# A minibinder on the gamma subunit of sarcosine oxidase

A phenylalanine on a surface loop is the landmark of this site on sarcosine oxidase subunit gamma, from Actinomycetota. Around it lie strands and loops bearing serines and charged side chains. All structures and binding effects described here are computed, not measured, and may be mistaken.

Target: MVDVTEVDDLAVVSVRGERVVDVAFGSSRLDDDVTVAGVRPGEWLVIGPSPAVEAAVGALDLTGFAHAVAITHGRVCIRVTGDTAPRMLEKVCSLDLADHMTPDGAATSASVAKVTCDLVRRDREGERSYLLLADCSYRRYLLDALRDAAAEFGR

Starting binder, 63 residues: GIGYPISKEDFIAYIKRLLLVKESPKKTEEDKEEYFEIARSLAEEYKEVSPEFYKKVIEVIEN

Structure prediction before any mutation:
């Protein structure tokens, strides 16, 4: 079974700088319901409920050239969850999603259905779960492509 | 400048991992090129901060 769901209640803030957040590129940290993901060497995404994200960003030291930009409305967020999620995603993504290559908590760039996405793996209740963030202009296309890929794995 | 919270060795390893896509028999040439573009974009994060390391990463990508 695999589930594909647009998550439309997340705030997303991009933080750029050298060492504003102590999370390495390629990894993420979950603090309560806020994910902090190192999506590029000098960029972190702070993702979660709006009040919690505002608090987490407000606690950062943004002196100098570091800065934070809310990008909530520029991204579509899609979550793919299920034990067959890696097999479903390999139909549209060439990234190696095996657990040892893309472990729980991994953050990476990926091409999914020809769309560049930020991918954050955060397992939910023991199931593999992948959050995909892409430019909102791709919302309908990406959802259609993912649901088409998911069709053979359930429902 | 101190640089980012990933070591240069770990970043190179990450880039090499992304490029392993071209060794998979299941992947098309177009899929492989997309990951080369991603790798180049990630390398650009170093172009101003560490131009020498940027050149090393580009050599890894192009080789």
């Amino acid at each position: 079974m695999v589930d594909v769901t647009e998550v439309d209640d997340l705030a997303v803030v991009s933080v750029r700088g050298e060492r504003v957040v102590d999370v390495a590129f390629g990894s993420s940290r979950l603090d309560d319901d806020v994910t902090v993901a190192g999506v590029r060497p000098g960029e972190w995404l702070v993702i979660g409920p709006s009040p919690a994200v505002e608090a987490a960003v407000g606690a950062l030291d943004l002196t100098g050239f570091a800065h934070a930009v809310a990008i909530t409305h520029g991204r579509v967020c899609i979550r793919v969850t299920g034990d067959t999620a890696p097999r479903m995603l390999e139909k549209v993504c060439s990234l190696d999603l095996a657990d040892h290559m893309t472990p729980d908590g991994a953050a990476t760039s990926a091409s999914v259905a020809k769309v560049t996405c930020d991918l954050v793996r955060r397992d939910r209740e023991g199931e593999r779960s992948y959050l995909l963030l892409a430019d909102c202009s791709y919302r309908r296309y990406l959802l259609d492509a993912l649901r088409d890929a998911a069709a053979e794995f359930g429902r | 400048g101190i640089g980012y919270p990933i070591s240069k060795e770990d970043f190179i390893a990450y880039i090499k991992r992304l490029l392993l896509v071209k060794e998979s028999p299941k992947k098309t040439e177009e899929d492989k090129e997309e990951y080369f573009e991603i790798a180049r974009s990630l390398a650009e994060e170093y172009k101003e901060v560490s131009p020498e390391f940027y050149k090393k990463v580009i050599e890894v990508i192009e080789n």

The binder meets the target with two helices and adjoining loops. Each mutant is made from, and compared with, the best design so far, called the parent sequence.

## The helices and their flanking loops

Once Glu34 to Arg and Glu45 to Asn are made, the predicted interaction is severely undermined. In the parent sequence's second helix, Glu34 hydrogen-bonds to target Ser111 beside Lys114, and Glu45 pairs with target Arg16. The mutant cannot be placed reliably, but arginine near a lysine plausibly brings repulsion.

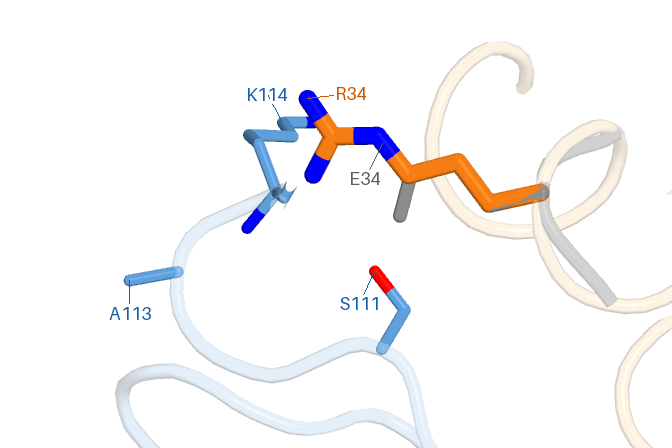
Glu34 to Arg, overlaid on the parent pose near target Ser111 and Lys114, with the old side chain gray, the new orange and target residues blue. Throughout, dashed lines are the polar contacts of just the one model drawn; the discussion ignores those that don't recur across predictions.

With Phe11 to Tyr and Lys27 to Arg, predicted affinity worsens greatly. Phe11, in the first helix, rests on target Phe25 and Pro41, while Lys27, in the loop between helices, lies against target Ser94. Both changes look conservative, yet no dependable pose remains to show which is at fault.

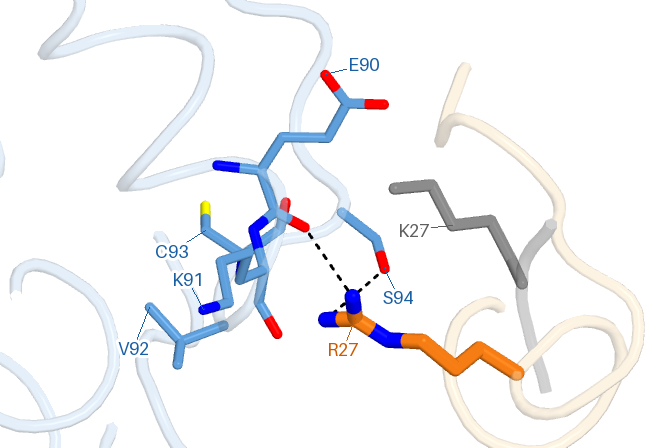
Lys27 to Arg beside target Glu90, Cys93 and Ser94.

The Ile6 to Leu, Leu18 to Ile mutant appears to bind far less strongly in the model. Ile6, in the N-terminal loop, ordinarily meets target Phe25, and Leu18, in the first helix, grazes target Leu95 and Ser109. Only branching changes, so shape may matter, though the mutant's placement is uncertain.

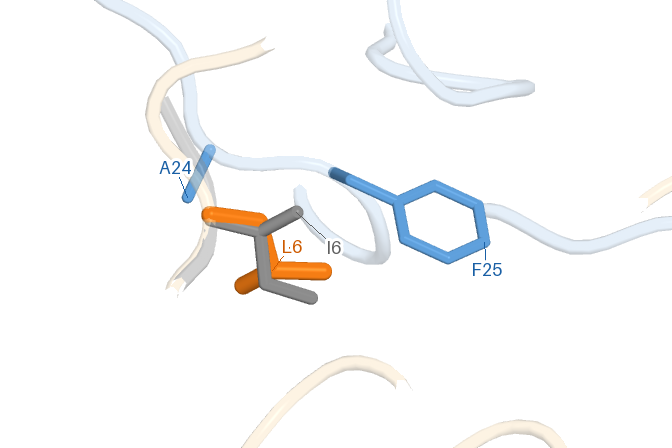
Ile6 to Leu beside target Ala24 and Phe25.

For Arg17 to Ser with Lys27 to Tyr, computed affinity falls sharply. The parent's Arg17 reaches from the first helix to the backbone of target Met101. Serine is probably too short for that, and tyrosine puts a ring by target Ser94, but no credible pose is available to check either effect.

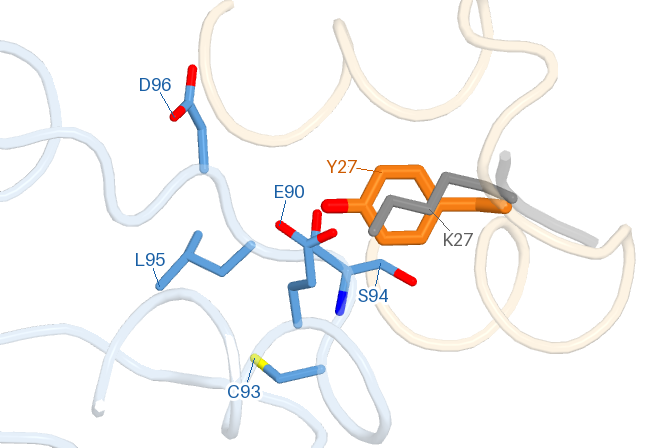
Lys27 to Tyr, overlaid on the parent pose near target Ser94, Leu95 and Asp96.

Tyr14 to Ile, Arg17 to Asp and Glu30 to Val together weaken predicted binding greatly. They remove a first-helix ring that meets target Phe25 and Thr108, the arginine bonded to target Met101, and a second-helix acid paired with target Lys114. The resulting pose is too uncertain to separate these losses.

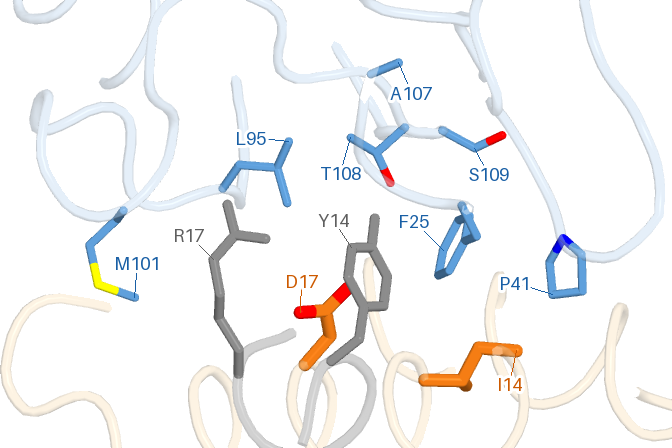
Tyr14 to Ile and Arg17 to Asp near target Phe25, Met101 and Thr108.

## The surface around target Ser94

Once Ile12 to Glu and Tyr35 to Gln are made, the predicted interaction is greatly strengthened. Position 12, in the first helix, has no lasting target contact in either form. Tyr35, in the second helix, lies across target Leu95, Ala110 and Ser111. Glutamine instead hydrogen-bonds to target Ser94 and the backbone of Ser109 and Ser111, still touching Leu95.

The pose shifts, and binder Tyr4 gains bonds to the backbone of target Gly17 and Gly42. A slimmer side chain at 35 may let the binder settle better, although Glu12 could contribute. This mutant becomes the parent sequence.

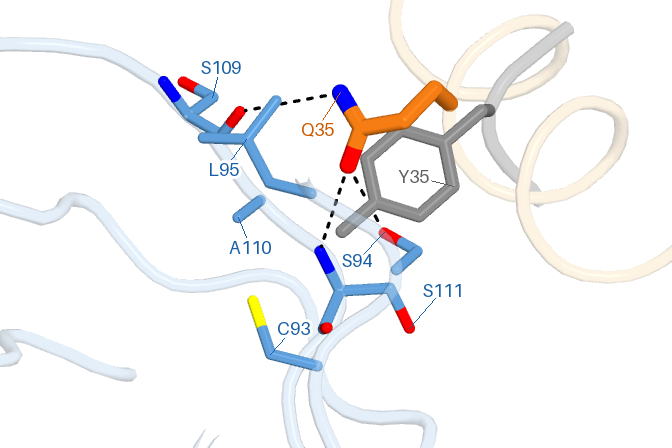
Tyr35 to Gln among target Ser94, Leu95, Ser109 and Ser111.

With Asp10 to Glu, Gln35 to Glu and Glu45 to Lys, predicted affinity is maintained. Position 10, in the first helix, keeps its hold on target Pro41 and Gly42, and Glu35 keeps most of glutamine's bonds. Lys45 sets a like charge by target Arg16, perhaps offset by a new salt bridge between binder Glu9 and target Arg19. The parent sequence stays.

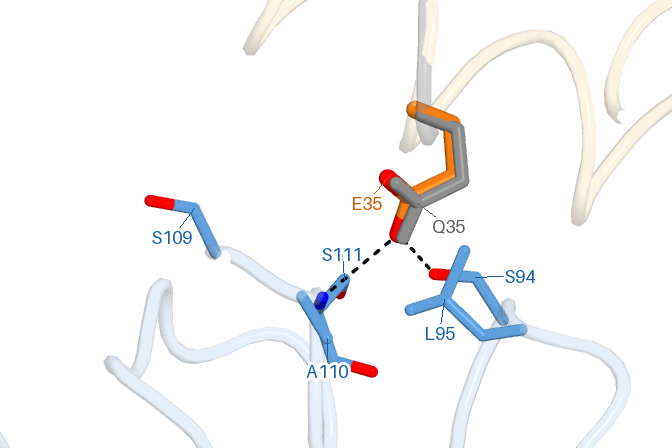
Gln35 to Glu beside target Ser94, Leu95 and Ser111.

The Arg17 to Leu, Gln35 to Tyr mutant is expected to bind less strongly. Leucine touches target Phe25 as arginine does in this pose. The restored tyrosine, however, trades target Ser94 and Leu95 for Thr108 and Ala110, again suggesting that a ring fits poorly here.

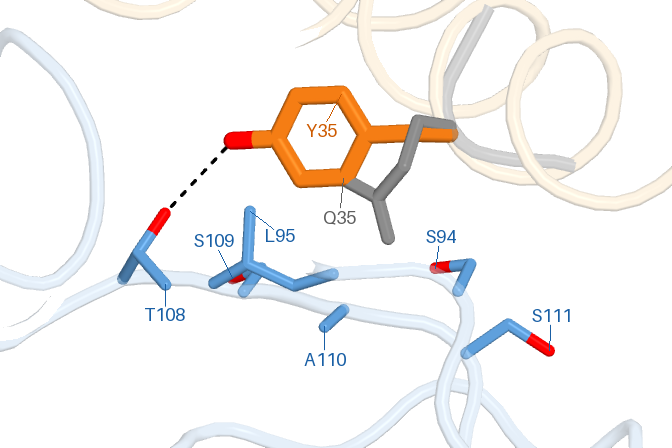
Gln35 to Tyr near target Ser94, Thr108 and Ala110.

For Ser24 to Pro, Glu34 to Gln and Ile38 to Phe, computed affinity decreases steeply. In the parent, loop residue Ser24 skims target Asp96, Glu34 pairs with target Lys114, and second-helix Ile38 sits on target Ser109, Ala110, Ser111 and Thr116. No trustworthy pose emerges; a stiffer loop, lost charge or crowding could each be responsible.

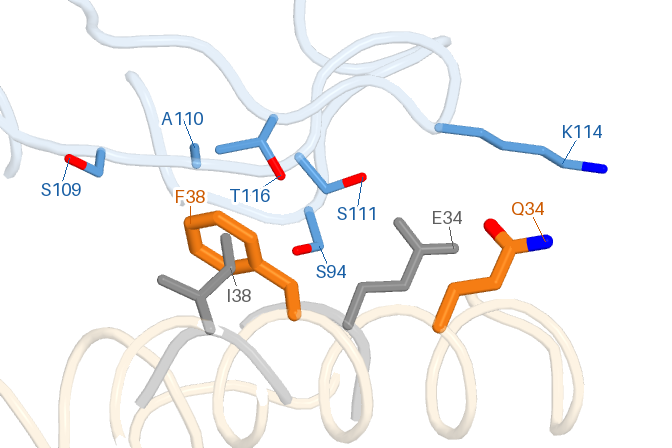
Ile38 to Phe and Glu34 to Gln near target Ala110, Ser111, Lys114 and Thr116.

Tyr4 to Ser, Lys27 to Tyr and Asp31 to Tyr weaken modelled binding by a wide margin. Serine gives up the N-terminal loop's grip on target Arg16, Gly17, Gly42 and Phe65. Tyr27 touches only target Asp96, losing lysine's bond to the Cys93 backbone, while Tyr31, in the second helix, adds target Leu95 to its Ser94 contact. Both binder loops seem to lose purchase.

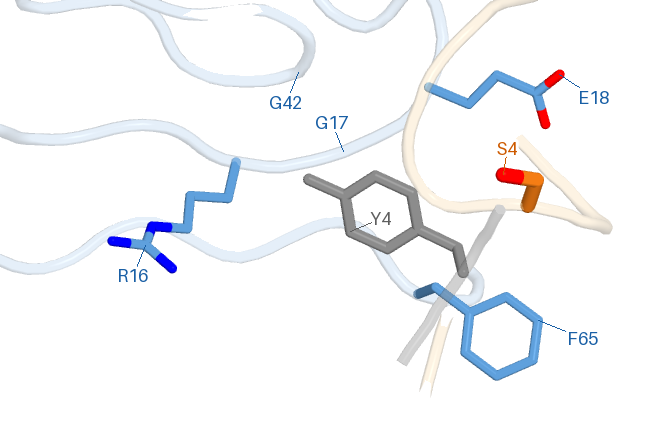
Tyr4 to Ser near target Arg16, Gly17, Glu18 and Phe65.

## The charged margins and target Pro41

Once Ser7 to Thr, Glu34 to Asp and Tyr46 to His are made, the predicted interaction is strengthened. Thr7, just before the first helix, gains contact with target Arg19, which also pairs with binder Glu9. Asp34 keeps the salt bridge to target Lys114 but drops the hydrogen bond to Ser111, and second-helix His46 loses tyrosine's bond to target Pro41. The gain may arise around Arg19, though no mutation is isolated. All three pass into the parent sequence.

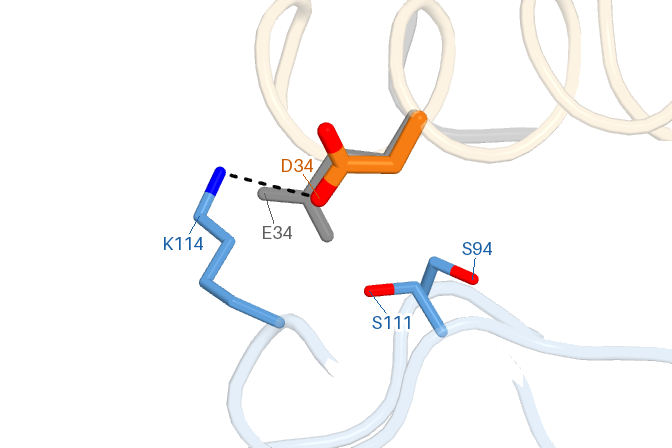
Glu34 to Asp beside target Ser111 and Lys114.

With Asp10 to Glu, Arg17 to Met and Gln35 to Met, predicted affinity holds level. Glu10 exchanges a bond to the target's Phe25 backbone for one to Gly42, and Met17 stays on Phe25 but loses the bond to target Met101. Met35 covers target Ser94, Leu95 and Ala110 without hydrogen bonds, so a slender shape may count for more than polarity there. None is kept.

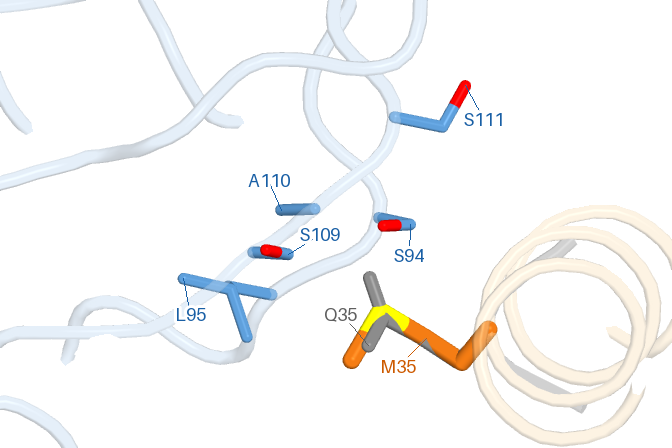
Gln35 to Met against target Ser94, Leu95 and Ala110.

The Tyr14 to Phe, Glu45 to Thr mutant is expected to bind about as strongly as the parent sequence, which is retained. Phenylalanine covers target Phe25 and Pro41 just as tyrosine does, so the hydroxyl seems dispensable. Glu45 now only brushes target Arg16, leaving little for threonine to lose.

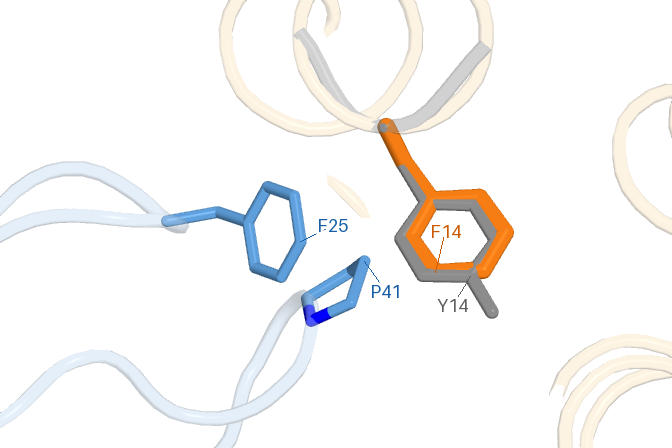
Tyr14 to Phe against target Phe25 and Pro41.

## The N-terminal loop and its partners

For Tyr4 to Gln with Asp31 to His, computed affinity matches the parent's. Glutamine leaves target Arg16, Phe65 and His67 but bonds to the backbone of target Pro41 and Gly42, apparently a fair exchange. Histidine rests on target Ser94 as aspartate does. Neither is adopted.

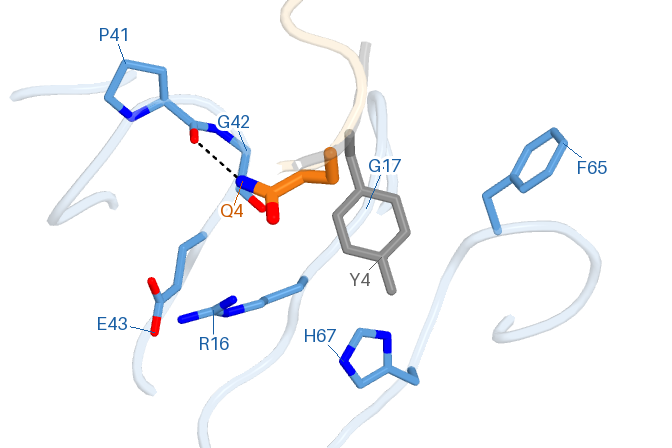
Tyr4 to Gln near target Gly17, Pro41, Gly42 and His67.

Pro5 to His and Glu45 to Gln leave predicted binding as it is, and the parent sequence stands. Either residue at loop position 5 only skirts target Glu18, and Gln45 loses a marginal contact with target Arg16. Both positions appear peripheral.

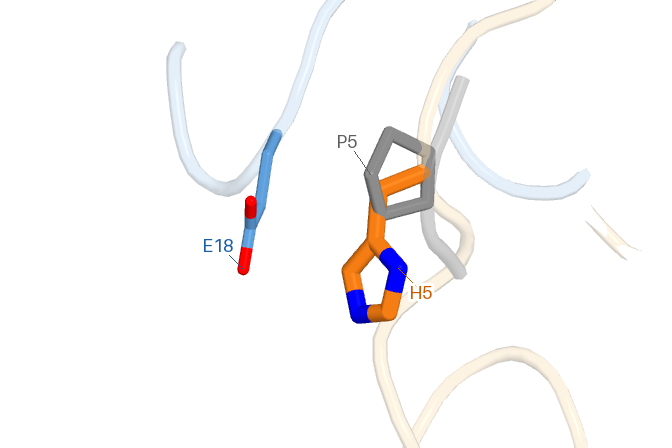
Pro5 to His beside target Glu18.

Once Gly3 to Asn and Pro5 to Lys are made, the predicted interaction is strengthened. Asn3 reaches target Phe65, where glycine makes no steady contact, and binder Tyr4 moves from target His67 back to Gly42. Lys5 hardly meets target Glu18, so any benefit may come from loop shape or longer-range attraction. Both mutations are carried forward.

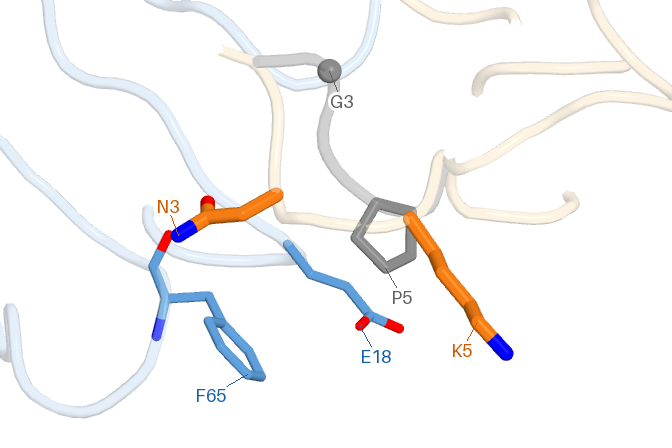
Pro5 to Lys and Gly3 to Asn near target Glu18 and Phe65.

With Ile6 to Tyr and Lys27 to His, predicted affinity worsens greatly. Tyr6 loses isoleucine's contact with target Pro41, and binder Thr7 and Glu9 release target Arg19. His27 bonds to the target backbone at Asp96 in place of Cys93 and Leu95. Either change may unseat its loop, and neither is kept.

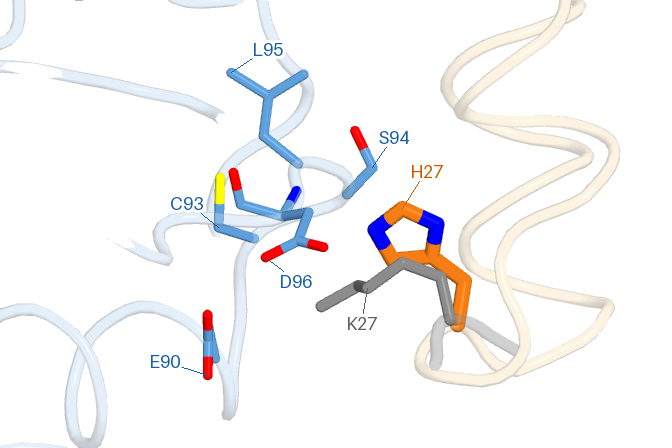
Lys27 to His beside target Cys93, Leu95 and Asp96.

## The assembled interface

The best design carries Asn3, Lys5, Thr7, Glu12, Asp34, Gln35 and His46. It is predicted to bind far better than the start, with a confidently modelled interface.

Final binder: GINYKITKEDFEAYIKRLLLVKESPKKTEEDKEDQFEIARSLAEEHKEVSPEFYKKVIEVIEN

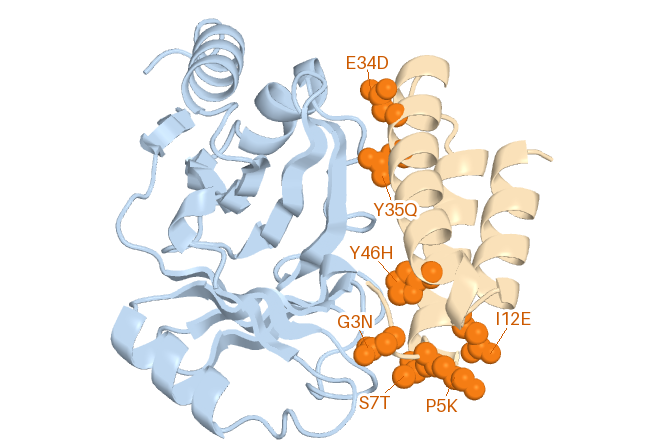
The final complex, with the target pale blue, the binder pale orange and side chains that differ from the start as orange spheres.

Over target Phe25 and Pro41, the predictions favor an aromatic ring at binder position 14, supported by Ile6 and an acid at 10. Beside target Ser94 and Leu95, they favor a slender side chain at 35, whether glutamine, glutamate or methionine, over tyrosine. Binder Ile38 covers target Ser109 and Ala110, and position 4 accepts tyrosine or glutamine, both able to reach the target's Gly42 backbone.

Complementary charges border these patches: binder Glu9 meets target Arg19, binder Glu30 and Asp34 meet target Lys114, and binder Lys26 meets target Glu90 and Asp96. Binder Lys27 fastens to the target backbone at Cys93 and Leu95, while positions 5 and 45 are comparatively permissive.

The predictions argue against replacing Lys27 or Ile6, removing the negative charge at 34, or enlarging Ile38. Every such mutant fares far worse, though each also carries other mutations, so these cautions remain inferences.